Scientist: The target is sperm flagellar protein 1 from Culicinae, with this sequence: MPNSPYPVLSPEERDTVLQWVHKFKLSSPIKKLSRDMSDGVLVAEIVHQLFPRLVDLHNYTRGFSIARKLDNWETLNRKVFKKLELGLTPEVIHAIASGQPGAVDVVLLEILMRVDTAAERP

The starting nanobody is: EVQLVESGGGVVQPGGSLRLSCAASGFTFSTYYMYWYRQAAGIERELIASIYFNGLTIYVDSVKGRFTISRDNSENTMYLQMNSLRAEDTGLYYCAARGSLLGTGGGPDYWGQGTLVTVSS

Colleague: Every structure and binding effect discussed here is computed, and none is measured.

Scientist: Numbering sequentially along each chain, what does N54R in the binder's CDR2 do?

Colleague: Predicted affinity is about the same, so the starting design remains the running best. That design has no reliable placement on the target, which leaves no N54 contacts to compare. The new arginine lies against target D116, a reasonable pairing of opposite charges, but it brings no clear gain.

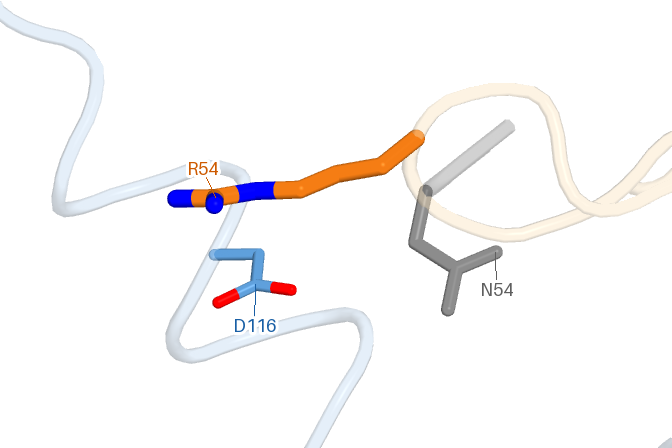
N54R near target D116, with the old binder laid onto the new pose, the old side chain in gray, the new one in orange and the target residue in blue. The close-ups each come from a single predicted structure, whose polar contacts are dashed; a bond that most other predictions lack is treated as absent in the text.

Scientist: What about N54T together with R98L in CDR3?

Colleague: That pair comes out behind in the prediction and is dropped. It puts a branched polar residue in CDR2 and removes a positive charge from CDR3. The binding position is uncertain both before and after, so contacts cannot explain the decline.

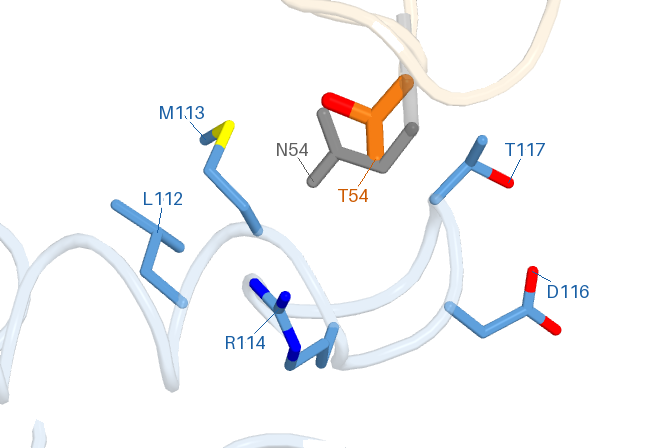
N54T with target L112, M113, R114, D116 and T117.

Scientist: Suppose two tyrosines change, with Y33W in CDR1 and Y52I in CDR2.

Colleague: This is predicted to weaken binding, and both tyrosines stay. One ring grows larger while the other gives way to an aliphatic side chain. The nanobody still finds no dependable orientation, and the two effects cannot be separated.

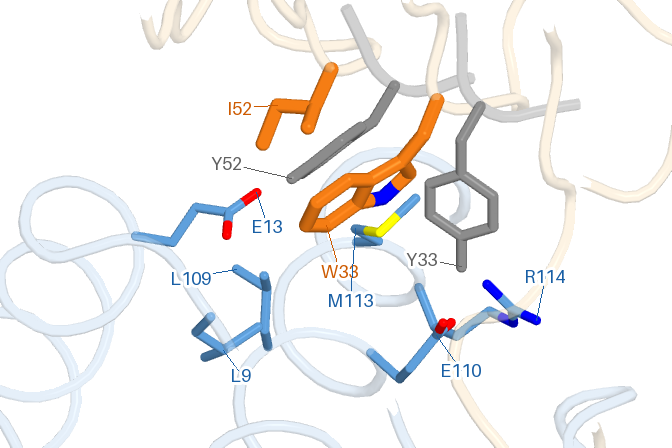
Y33W and Y52I with target L9, E13, L109, E110, M113 and R114.

Scientist: How does Y52F fare alongside R98M?

Colleague: It is roughly level with the starting design in the prediction, so neither mutation is kept. CDR2 loses a hydroxyl and CDR3 trades a charge for a flexible hydrophobic chain, with no trustworthy interface emerging.

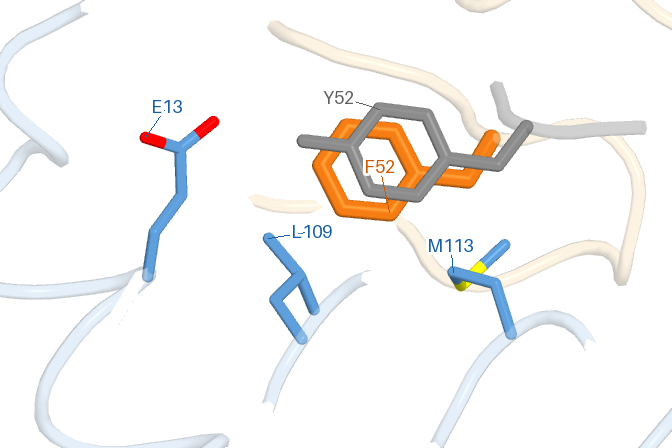
Y52F with target E13, L109 and M113.

Scientist: And R98I with T104H, both in CDR3?

Colleague: Predicted binding is essentially unchanged, as is the running best. A branched hydrocarbon replaces the arginine and an imidazole ring replaces the small threonine side chain, but the placement is too uncertain to assign partners to either.

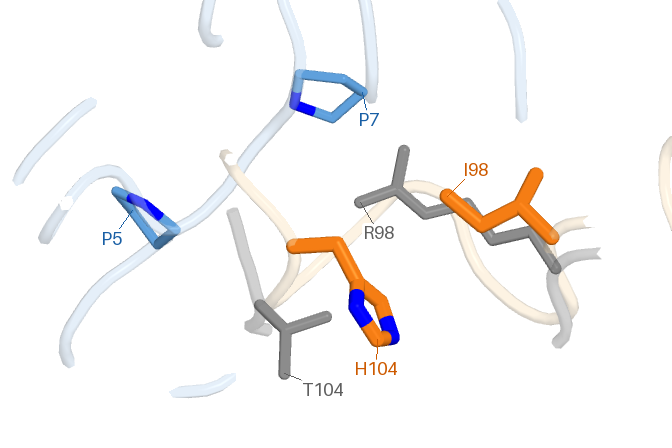
R98I and T104H with target P5 and P7.

Scientist: What happens with N54L in CDR2 and L102E in CDR3?

Colleague: Predicted affinity is lower, and the pair is set aside. One site becomes hydrophobic while the other becomes negatively charged. Without a credible bound arrangement for either design, I cannot say which change costs more.

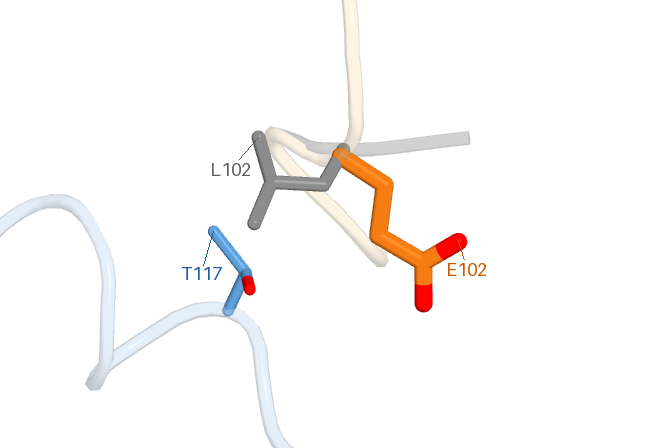
L102E near target T117, with the old binder laid onto the new pose.

Scientist: This step combines N54T with G105L in CDR3. How does it compare?

Colleague: It scores below the starting design, which carries on as the running best. Replacing glycine adds bulk and restricts the backbone, but there are no dependable contacts to show whether that matters here.

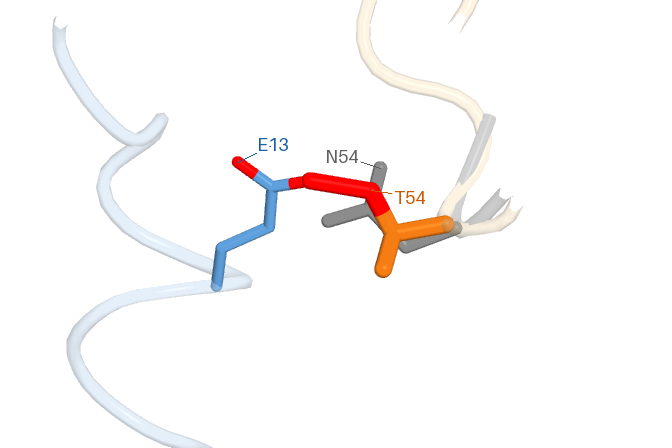
N54T near target E13, with the old binder laid onto the new pose.

Scientist: What does Y33T in CDR1 do on its own?

Colleague: It comes out far ahead in the prediction and becomes the running best. Where the tyrosine version has no settled position, the nanobody now adopts a defined one, with CDR2 and CDR3 against the target's helices and N-terminal loop. Binder T33 itself only grazes target M113, so its own contact hardly explains the gain. My inference is that a small side chain leaves room for the neighbouring loops to seat. That would also fit the decline with bulky tryptophan here, although Y52I accompanies that mutation.

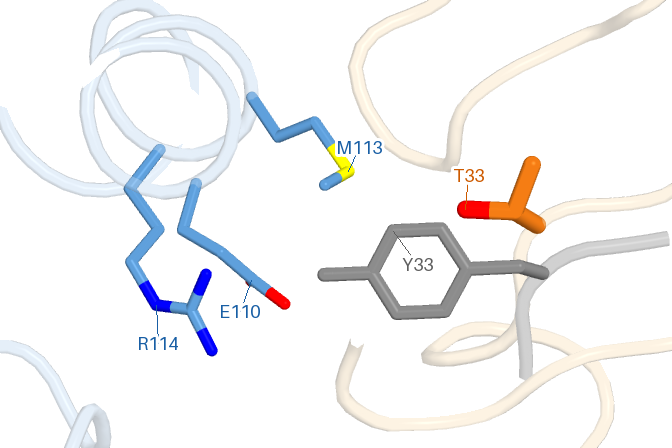
Y33T with target E110, M113 and R114.

Scientist: With T33 in place, what about I58F in CDR2 and G103P in CDR3?

Colleague: They are predicted to weaken binding greatly, so neither stays. Binder F58 meets the same target residues as the isoleucine: E12, E13 and T16. Binder G103, however, makes a backbone hydrogen bond to target P5, whereas P103 loses it and rests against target T89. Proline is rigid and has no amide hydrogen, so it may distort the loop, though this step does not isolate it.

Other contacts shift too. Binder N54 swaps its hydrogen bond from the backbone of target L112 to target D116, and binder L101 and L102 lose target M113 and L86, respectively. A new salt bridge from binder K64 to target E12 evidently does not compensate.

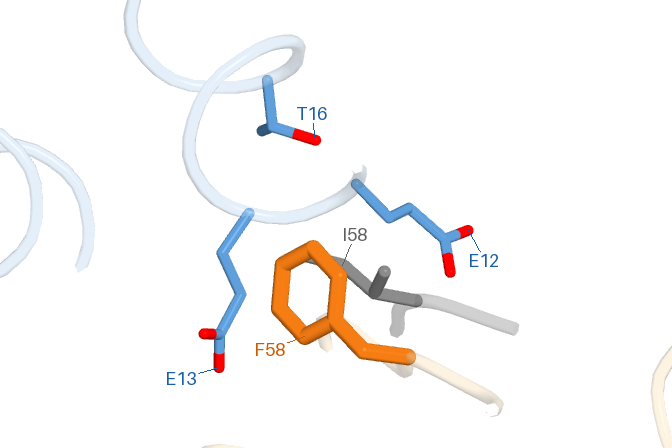
I58F with target E12, E13 and T16.

Scientist: How about Y35I in CDR1 with Y52H in CDR2?

Colleague: That design scores far below the running best and is discarded. Binder Y35 just brushes target E13, and I35 has no consistent partner. Binder Y52 hydrogen bonds to E13 and lies against both it and target M113, while histidine keeps only M113. The shorter ring probably cannot span the polar and hydrophobic partners, though Y35I may contribute. Binder R98 gains a salt bridge with E13 but leaves target P7, and binder G105 loses its backbone hydrogen bond to target S4.

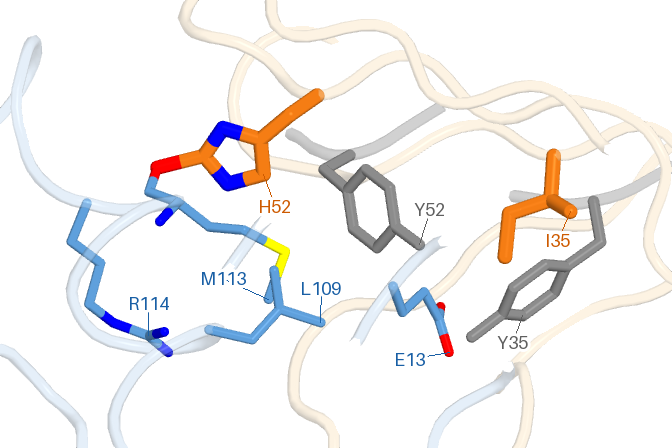
Y35I and Y52H with target E13, L109, M113 and R114.

Scientist: What is the effect of L101R in CDR3?

Colleague: Predicted affinity is much lower, so leucine stays. Binder L101 nestles among target P7, V106, L109, E110 and M113, and its backbone hydrogen bonds to E110. Arginine holds no lasting contact with the target. Despite the glutamate, this patch is mostly hydrophobic and likely a poor home for a long, charged side chain. Nearby, binder L102 trades target V92 for L88, and the bond from binder G105 to target S4 disappears.

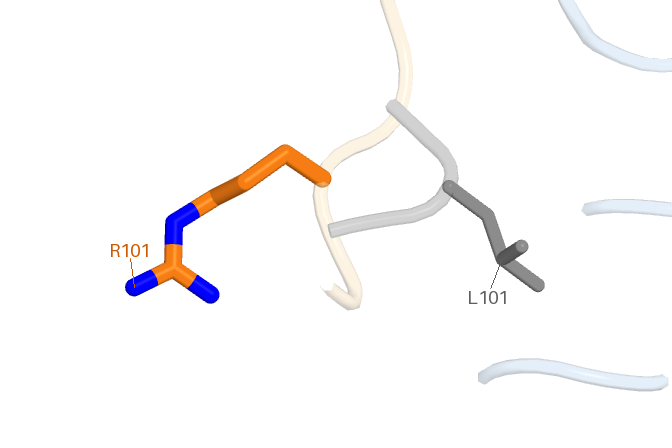
L101R, with the old binder laid onto the new pose and no target residue close enough to be drawn.

Scientist: And L101S at the same position?

Colleague: It also falls far behind in the prediction and is not kept. Serine retains none of the leucine's contacts, and binder G105 again loses its bond to target S4. Since a small polar residue suffers as well as a large charged one, excess bulk cannot be the whole explanation. The site appears to need hydrophobic filling.

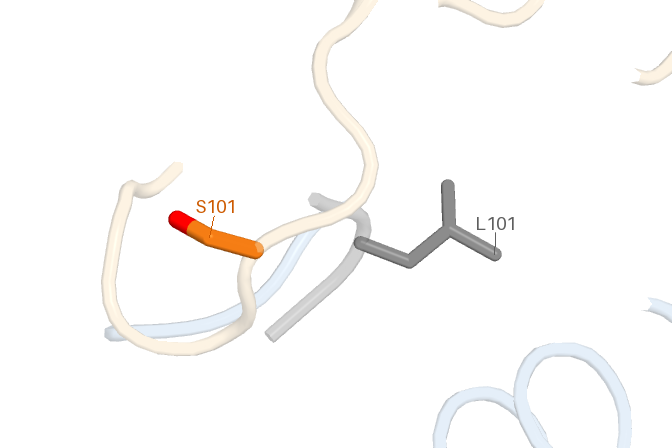
L101S, with the old binder laid onto the new pose and no target residue near enough to show.

Scientist: Back in CDR2, what do F53K and N54T do together?

Colleague: They are predicted to weaken binding sharply, leaving the running best as it is. Binder F53 lies across target M113 and R114, while binder N54 touches M113 and hydrogen bonds to the backbone of target L112. After the mutations, the nanobody can no longer be placed reliably. Lysine removes an aromatic surface and could bring positive charge near R114, and threonine may not reach the backbone as asparagine does. Either or both could be responsible.

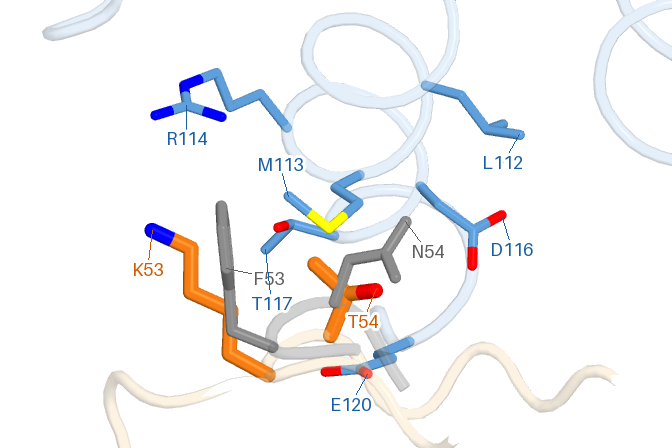
F53K and N54T with target L112, M113, R114, D116, T117 and E120.

Scientist: What about L102I and T104S in CDR3?

Colleague: Predicted affinity is much higher, and both join Y33T in the running best. Binder L102 contacts target L86, V92, V106, V107 and E110. Isoleucine keeps V92 and E110 and exchanges the others for L88 and T89. Binder S104 preserves the threonine's backbone hydrogen bond to target P5. Isoleucine branches closer to the backbone and serine lacks a methyl group, so the loop may sit more comfortably. The contacts alone do not explain so large a gain, however, and neither mutation can take sole credit.

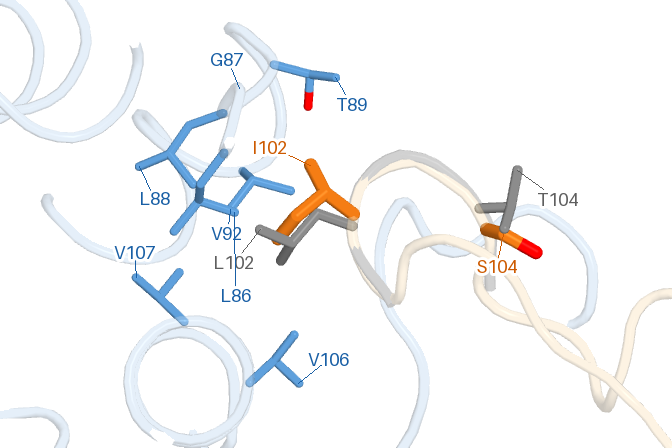
L102I and T104S with target L86, G87, L88, T89, V92, V106 and V107.

Scientist: From there, what does I102R do?

Colleague: It scores far below the running best, so isoleucine is retained. Arginine gives up target L88, T89, V92 and E110 and merely skims target P5, Y6 and P7. Its binder neighbour L101 also loses target L109 and M113, along with its backbone hydrogen bond to E110. The charge probably suits this largely nonpolar surface poorly and pulls the loop out of place. That fits the earlier decline with L102E, although that step includes N54L and lacks T33.

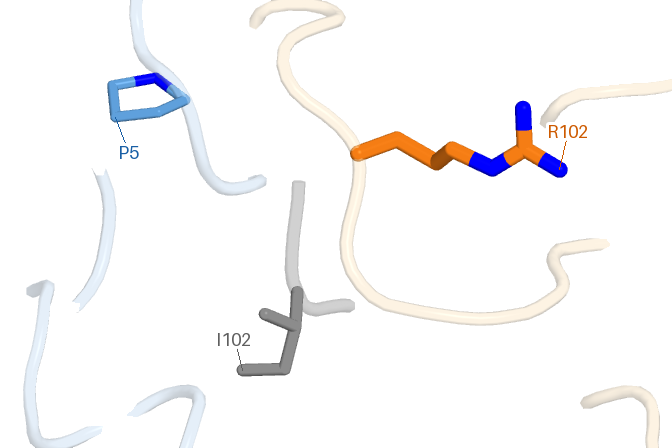
I102R near target P5, with the old binder laid onto the new pose.

Scientist: Which design is the best overall?

Colleague: The one carrying Y33T, L102I and T104S, which comes out far ahead of the start in the prediction and has a confidently modelled interface. Its sequence is: EVQLVESGGGVVQPGGSLRLSCAASGFTFSTYTMYWYRQAAGIERELIASIYFNGLTIYVDSVKGRFTISRDNSENTMYLQMNSLRAEDTGLYYCAARGSLIGSGGGPDYWGQGTLVTVSS

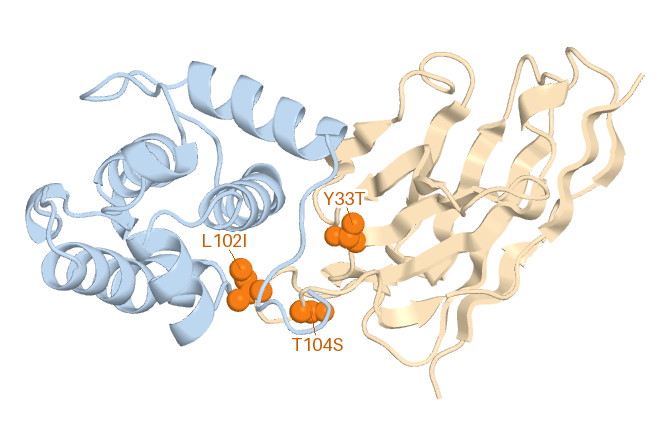
The whole final complex, with the target in pale blue, the binder in pale orange and the side chains that differ from the start as orange spheres.

Scientist: So what does this target want from a binder?

Colleague: The predictions favor a hydrophobic pair in CDR3. Binder L101 fills the patch around target P7, V106, L109 and M113, and binder I102 sits by target L88 and V92. Small residues follow, with binder G103 and S104 bonding backbone to backbone with target P5, and binder G105 doing so with target S4.

In CDR2, they favor aromatic Y52 and F53 around target M113, with hydrogen bonds from Y52 to target E13 and from binder N54 to the backbone of target L112 and M113. Those preferences are less certain, because the evidence comes mostly from paired mutations. Around this core, binder L56 meets target L112, binder I58 and framework V60 meet the helix bearing target E12, and binder R98 rests on target P7. At binder position 33, small threonine is strongly preferred to tyrosine.

The predictions argue most directly against a bulky ring at binder position 33, a polar or charged residue at 101, and arginine at 102. More tentatively, they disfavor proline at 103 and giving up the CDR2 contacts, even when a new salt bridge appears elsewhere.